# Substitutions in a nanobody against a ToxN/AbiQ family toxin

The nanobody covered a surface where the target's acidic N-terminal stretch met a central loop and strand and a tyrosine-bearing C-terminal helix. The target was a ToxN/AbiQ family toxin from a type III toxin-antitoxin system of Bacillota. All structures and outcomes here were computed, and none was measured.

Target sequence: MKLYEIDRDYMDYLHKIDSKVLTHNVDKHQRKFIAIKVKLNGYQYFVPLSSPDFRDYYDDHGIKKVQFTRVPTIKRIFNGNPTVESYLGKLLFNNMIPVPKGSYYEFNIFLEKDQKYKGLLIDQVRVLRSKKNQEDILKRAQVVYKLKSRNSSYSYIQYATVDFSLLEKACDKYIEKYGC

Starting nanobody (VHH): QVQLQESGGGLVQAGGSLRLSCAASGGKFRARIMGWFRQAPGKEREFVAASKLPGGRTYYADSVRGRFTISRDNAKNTVYLEMNSLKPEDTAVYYCAASQVSFSHGGGENLYDFWGQGTQVTVSS

This is the structural model for those sequences.
């Protein structure tokens, strides 16, 4: 299983079109956009790989969660049994985006200088690389894509998920402009 | 199969100027980013400047900002480095590099697929 980094200028291009697309400007730390690749509708889609966040552990009232919320748009990653202590972060299918050739490249974990982040990425890859998890990743991507692409205005997926059709058109325009 | 050919190096006095050129050849290759690295004796190779094809964005190392200007001629698959106000500290072998992928920083050496042979720049005091 390979990790990828996406060109920040391309991310910014898509973000101007759909504000639900993630961007590096959100937290000012200039964090890399690290993702896994899946193929959907003839496009190379990239599913963001996120570190554990404070809001994963605590509800809106500041009370520590007993159990993580399960929704179809997120795959949570655990080192063994699914506990707070084994939690390794999540895959964000609601934020997956189509990226043209030349705007992504393989991320080499061994060149990462932040040792804590490097260790997290190694652990995430170890868990996700299994055949079972790879099959589940593809299935979830297909489900989220299908539900958003055909769907009514009132579902949770409509509120949380980028507009895949709009972004695919934006990707096509980008390819035309830059000769991908 | 892509080949990069640097030219324009030489000996110059401090405060002087030089223009480096790098031509890319190898059929239908079109670099997404082209740039310059340099290596002084006994030091690691360091990033100098890069020019990105989409949007023409440029990146500079802090040590050269304001003194060096990178530009490119996409029709000739050529990148230029205009070096002004040269200092003895700029003495190094300058390497042209190119990548088939786009990234929004100068990038580390590992992100560049193709490298030239280098051209010597010597700045005398």
């Amino acid at each position: 299983m390979k990790l990828y980094e996406i060109d920040r200028d391309y991310m910014d291009y898509l973000h101007k079109i759909d504000s639900k697309v993630l961007t590096h400007n959100v937290d000012k730390h200039q964090r890399k956009f690290i993702a896994i690749k899946v193929k959907l509708n003839g496009y190379q889609y990239f599913v963001p790989l996120s570190s554990p966040d404070f809001r994963d552990y605590y509800d809106d009232h500041g009370i520590k969660k007993v159990q993580f919320t399960r929704v179809p748009t997120i795959k949570r990653i655990f080192n063994g049994n699914p506990t707070v202590e084994s939690y390794l972060g999540k895959l964000l299918f609601n934020n997956m985006i189509p990226v043209p050739k030349g705007s992504y490249y393989e991320f080499n974990i061994f060149l990462e200088k932040d040792q804590k982040y490097k260790g997290l990425l190694i652990d995430q890859v170890r868990v996700l690389r299994s055949k079972k998890n790879q099959e589940d990743i593809l299935k979830r991507a297909q489900v989220v894509y299908k539900l958003k692409s055909r769907n009514s205005s009132y579902s949770y997926i409509q509120y949380a998920t980028v507009d895949f059709s709009l972004l695919e058109k934006a990707c096509d325009k980008y390819i035309e402009k830059y000769g991908c | 199969q892509v080949q990069l050919q640097e030219s324009g190096g030489g000996l110059v006095q401090a405060g002087g100027s030089l223009r480096l050129s790098c031509a890319a050849s190898g059929g239908k290759f079109r670099a997404r980013i082209m740039g310059w690295f340099r290596q002084a004796p006994g030091k690691e190779r360091e990033f100098v400047a890069a020019s990105k094809l989409p949007g023409g964005r440029t990146y500079y190392a802090d040590s050269v900002r304001g003194r060096f200007t990178i530009s490119r001629d996409n029709a000739k698959n050529t990148v230029y480095l205009e070096m002004n106000s040269l200092k003895p500290e700029d003495t190094a072998v300058y390497y042209c590099a190119a990548s088939q992928v786009s990234f929004s920083h100068g990038g580390g050496e590992n992100l560049y697929d193709f490298w030239g042979q280098g051209t010597q720049v010597t700045v005398s005091s």

Numbering runs sequentially along each chain, without an antibody scheme. Each design was made from the best one so far, its parent.

1. H105Y replaced a CDR3 histidine that only grazed target Y105. Carrying it, the binder was predicted to be severely impaired in binding relative to the parent. The new tyrosine hydrogen-bonded to target E5 and lay against target K32, but binder S104 lost a hydrogen bond to target D7. The larger ring may have displaced its neighbour.

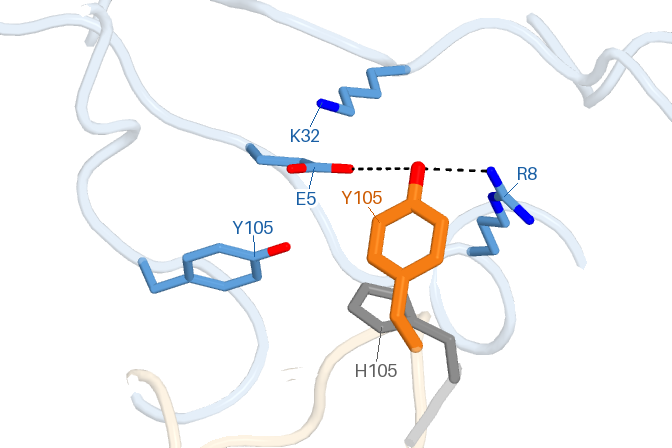
H105Y near target E5, K32 and Y105, with the old side chain gray, the new one orange and target residues blue. In every panel, a dashed line is a polar contact in that particular model; the text follows the consensus of the predictions, so the two can differ.

2. R32Y and S104Q came together. In CDR1, R32 had hydrogen-bonded to the backbone of target K101, while S104 had engaged target D7, R8 and D9. Predicted binding was far worse than the parent's. No reliable pose emerged, so contacts could not explain the loss, and neither substitution could be singled out.

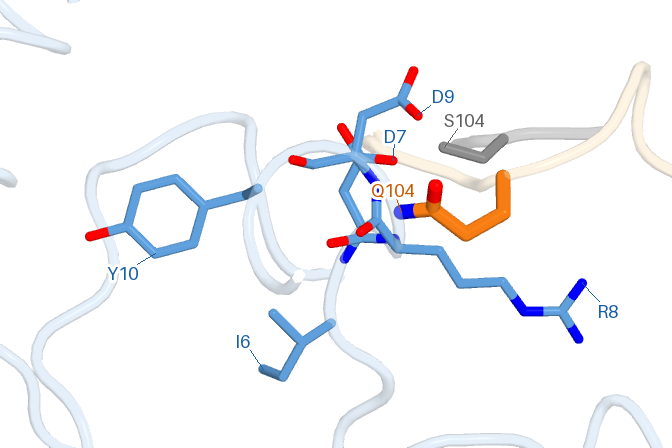
S104Q, laid onto the parent's pose, beside target D7, R8 and D9.

3. S104N alone replaced that serine, which had hydrogen-bonded to target D7 and the D9 backbone. With it, the nanobody became a tighter predicted binder and the new parent. The asparagine hydrogen-bonded to target E5 and Y105 and the backbones of I6 and R8. Binder R32 gained a salt bridge to target D7 and hydrogen bonds to target G102 and S103. The short amide, both donor and acceptor, probably reached polar groups that serine could not.

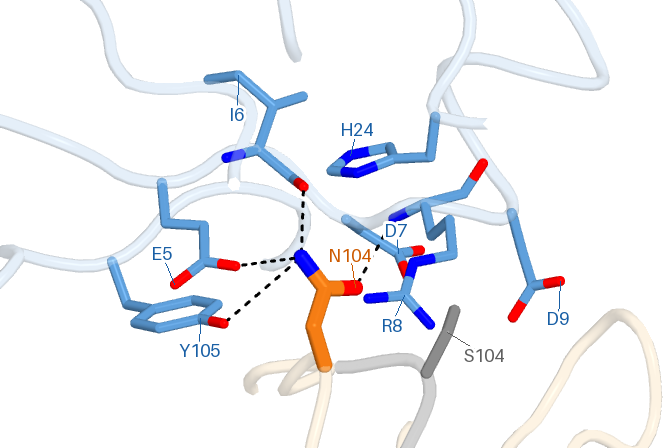
S104N among target E5, I6, D7, R8 and Y105.

4. R30I changed a CDR1 arginine that just brushed target Y178. The variant's computed affinity came out about even, and the parent was kept. Isoleucine made only glancing contact with target Y178 and G179, suggesting that neither side chain contributed much here.

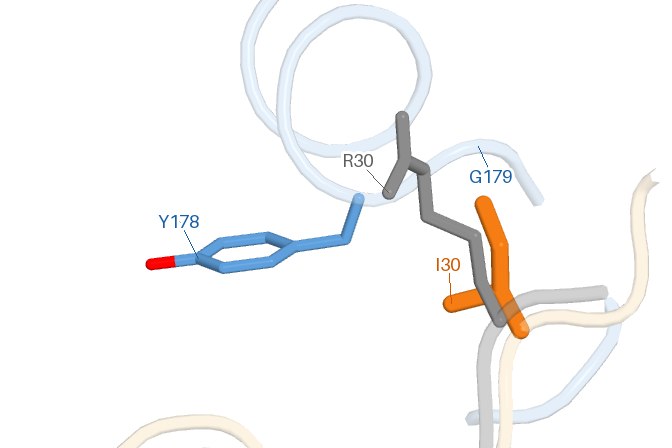
R30I beside target Y178 and G179.

5. N104H replaced the asparagine bonded to target E5, I6, R8 and Y105. The predicted consequence was greatly weakened binding. Histidine merely rested against target R8, and binder R32 lost its links to target D7 and Y174. The ring presumably could not reproduce the amide's hydrogen-bond geometry.

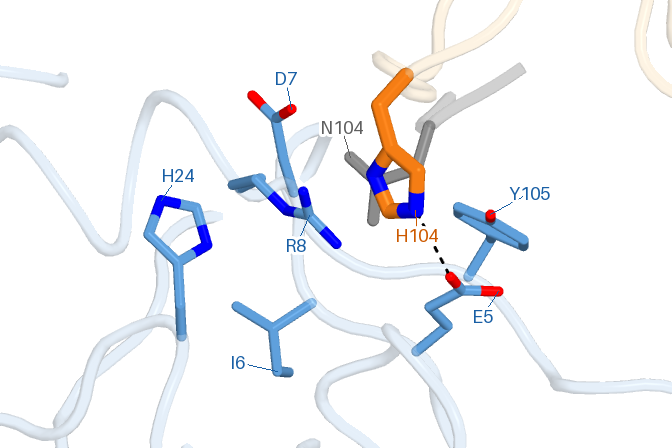
N104H among target E5, I6, R8 and Y105.

6. R30L and R32I removed two CDR1 arginines, the first skimming target Y178, the second bonded to target D7, G102, S103 and Y174. Grafting them onto the parent loosened its modelled grip. L30 settled against target Y178 and C180, but I32 scarcely reached Y178. Lost polar bonds probably outweighed the added packing, although the pair's effects were not separated.

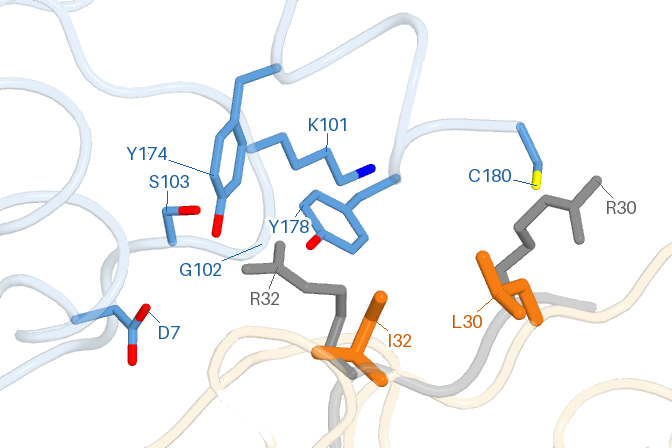
R32I and R30L with target D7, G102, S103, Y174, Y178 and C180.

7. R57Y replaced a CDR2 arginine that formed salt bridges with target D9 and D12 but sat near the like-charged target R8. Carrying it, the binder was essentially unchanged in predicted binding, and the parent stayed. Tyrosine lay against target R8, D9 and H24 and hydrogen-bonded to D12 and H24, while binder K52 lost its bridge to D9. New contacts and reduced repulsion may have offset the lost charge pairs.

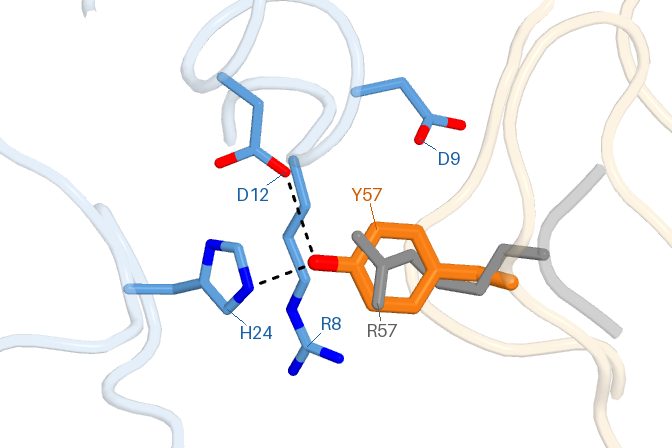
R57Y with target R8, D9, D12 and H24.

8. H105I changed the CDR3 histidine at the fringe of target Y105. Computed binding was worse than the parent's. Isoleucine found no lasting contact, and binder R32 lost its salt bridge to target D7. Since tyrosine had also fared poorly, histidine may have mattered indirectly, by shaping the loop.

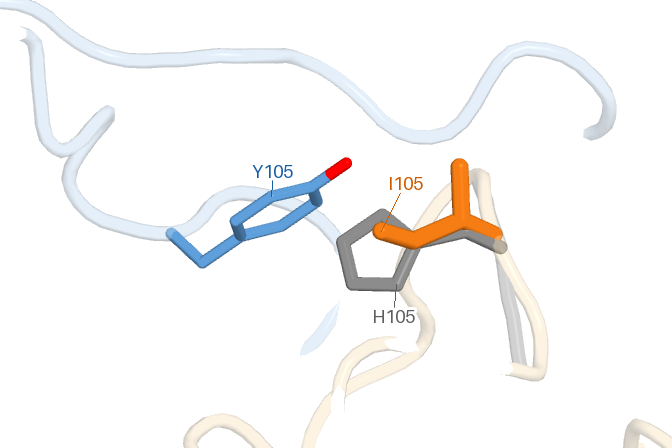
Binder H105I beside target Y105.

9. R32M replaced only the arginine that linked target D7, G102, S103 and Y174. Once it was introduced, the nanobody became a weaker predicted binder. Methionine simply leaned on target G102. It offered length without charge or hydrogen-bond donors, which suggested that arginine's polar tip was what counted.

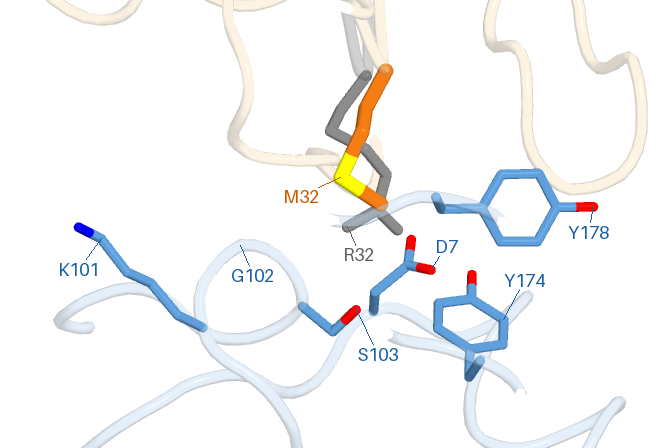
R32M with target D7, G102, S103 and Y174.

10. R32N and N104W changed that same arginine along with the asparagine bonded to target E5, I6, R8 and Y105. The variant's predicted affinity came out far behind the parent's. It had no dependable pose from which to read contacts. Shortening one polar side chain and greatly enlarging the other plausibly disrupted both networks.

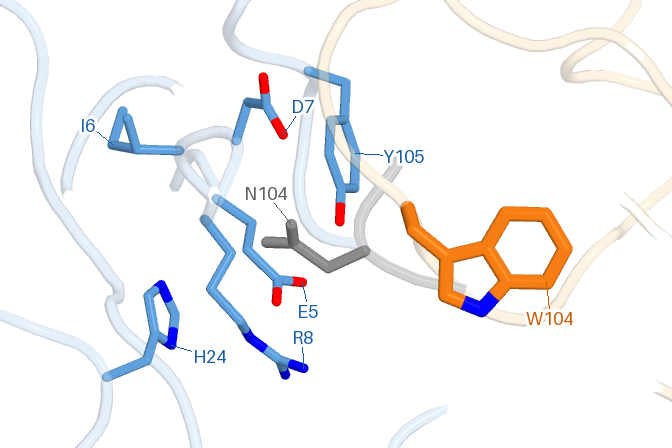
N104W, laid onto the parent's pose, among target E5, I6, R8 and Y105.

11. R32H and K52N replaced the CDR1 arginine paired with target D7 and a CDR2 lysine paired with target D7 and D9. The computed consequence was sharply weakened binding. Again the binder could not be placed with confidence. Removing positive charge opposite the aspartates was a likely cause, though each substitution's share remained unknown.

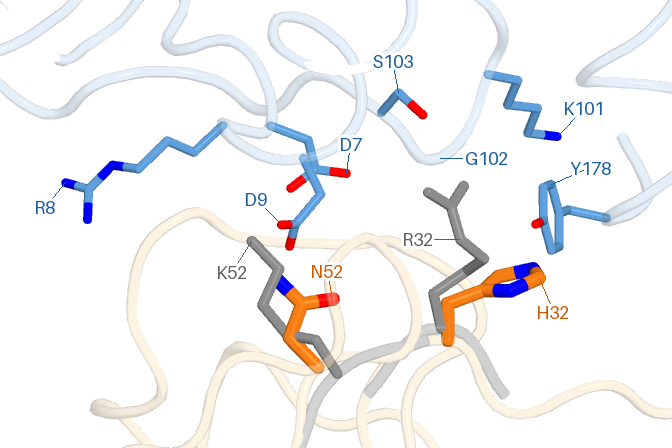
R32H and K52N, laid onto the parent's pose, near target D7, D9, G102 and S103.

12. R30P and P54V changed the arginine grazing target Y178 and a CDR2 proline resting on target Y174 and Y178. Grafting them on improved the modelled grip, and this design became the parent. P30 made no steady contact, V54 lay against target D9 and Y178, and binder F29 gained packing against target Y178 and G179. Binder R32 gave up its bonds to target D7 and Y174. Proline may have steered CDR1, or valine may have fitted better, but neither was tested alone.

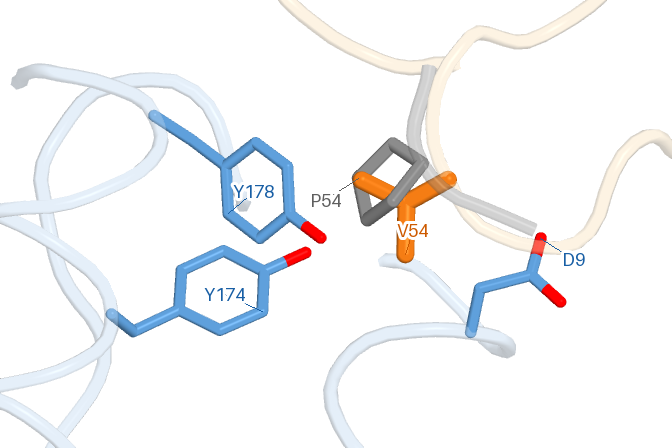
P54V with target D9, Y174 and Y178.

13. S102N enlarged a CDR3 serine that hydrogen-bonded to target D7 and, backbone to backbone, to target G102. Carrying it, the binder was strongly impaired in predicted binding. Asparagine kept those contacts, so they did not explain the drop. However, binder F29 left target Y178, and binder R32 lost its hydrogen bonds to target G102 and S103, hinting that the extra bulk shifted CDR1.

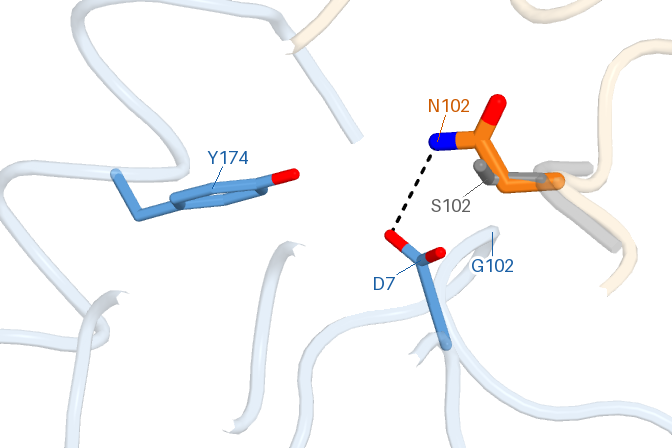
S102N with target D7, G102 and Y174.

14. K52Y removed the CDR2 lysine bridging target D7 and D9. Binding was predicted to be worse than the parent's. Tyrosine hardly reached D9, binder S102 lost its hydrogen bond to D7, and binder R57 traded target D12 for D7. A neutral ring was probably a poor match for the neighbouring carboxylates.

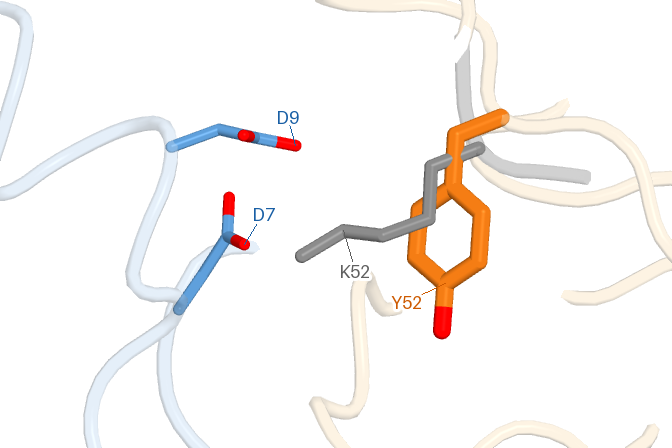
K52Y beside target D7 and D9.

15. F29M replaced the CDR1 ring lying across target K177, Y178 and G179. With it, the nanobody became a weaker binder in the prediction. Methionine touched target G179 and C180 instead. The flexible chain apparently covered the end of the helix less well than a flat ring.

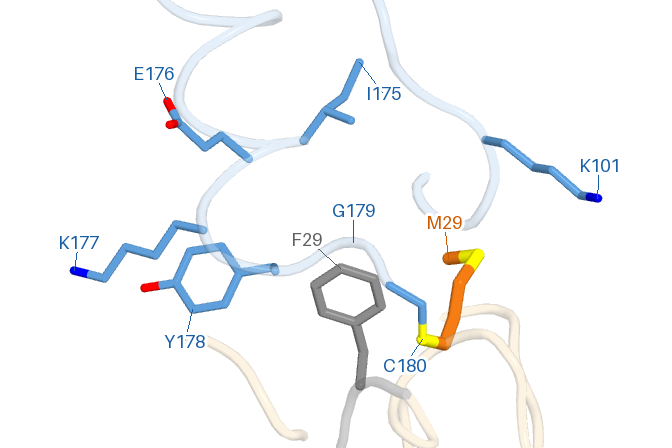
F29M with target K177, Y178, G179 and C180.

16. F29L put a branched side chain in place of the same ring on target K177, Y178 and G179. Its computed affinity came out behind the parent's. Leucine retained only G179, and binder S102 lost its hydrogen bond to target D7. As with methionine, hydrophobicity alone seemed insufficient.

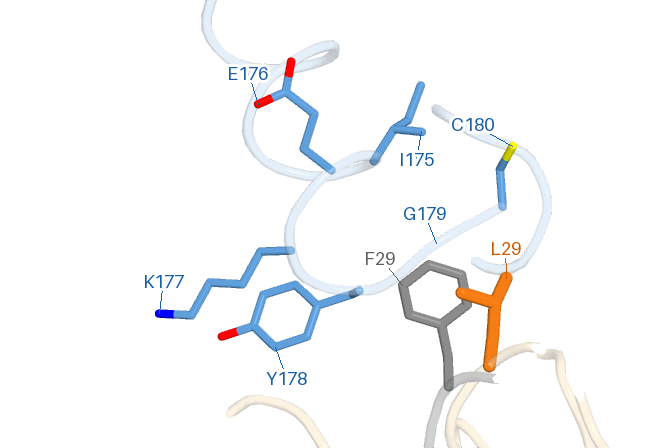
F29L with target K177, Y178 and G179.

The best overall was design 12, which carried R30P, P54V and S104N and was predicted to bind far better than the starting nanobody.

Final sequence: QVQLQESGGGLVQAGGSLRLSCAASGGKFPARIMGWFRQAPGKEREFVAASKLVGGRTYYADSVRGRFTISRDNAKNTVYLEMNSLKPEDTAVYYCAASQVSFNHGGGENLYDFWGQGTQVTVSS

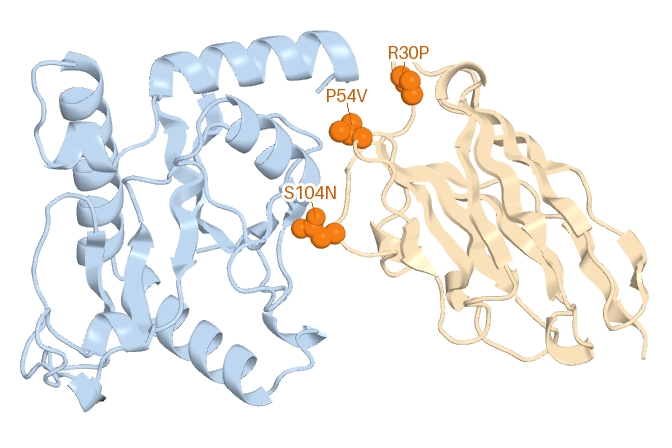
The final complex, with the target pale blue, the binder pale orange and the side chains from R30P, P54V and S104N as orange spheres.

The predictions favored a binder with compact polar side chains in CDR3: N104 to hydrogen-bond with target E5 and the nearby backbone, and S102 to meet target D7. Beside them, binder V101 and F103 covered target Y105, although neither was varied. The acidic patch suited a lysine at binder position 52, whereas position 57 accepted arginine or tyrosine. Binder position 32 did best as arginine, hydrogen-bonding to target G102, S103 and G179; its salt bridge to D7 appeared dispensable. Around target Y178, the preference was for an aromatic ring at binder position 29, supported by L53 and, as a pair, P30 and V54.

The predictions argued against enlarging binder S102, putting a ring at 104, stripping the charge from 32 or 52, or exchanging F29 for an aliphatic side chain. They also favored leaving binder H105 in place, despite how little of the target it touched.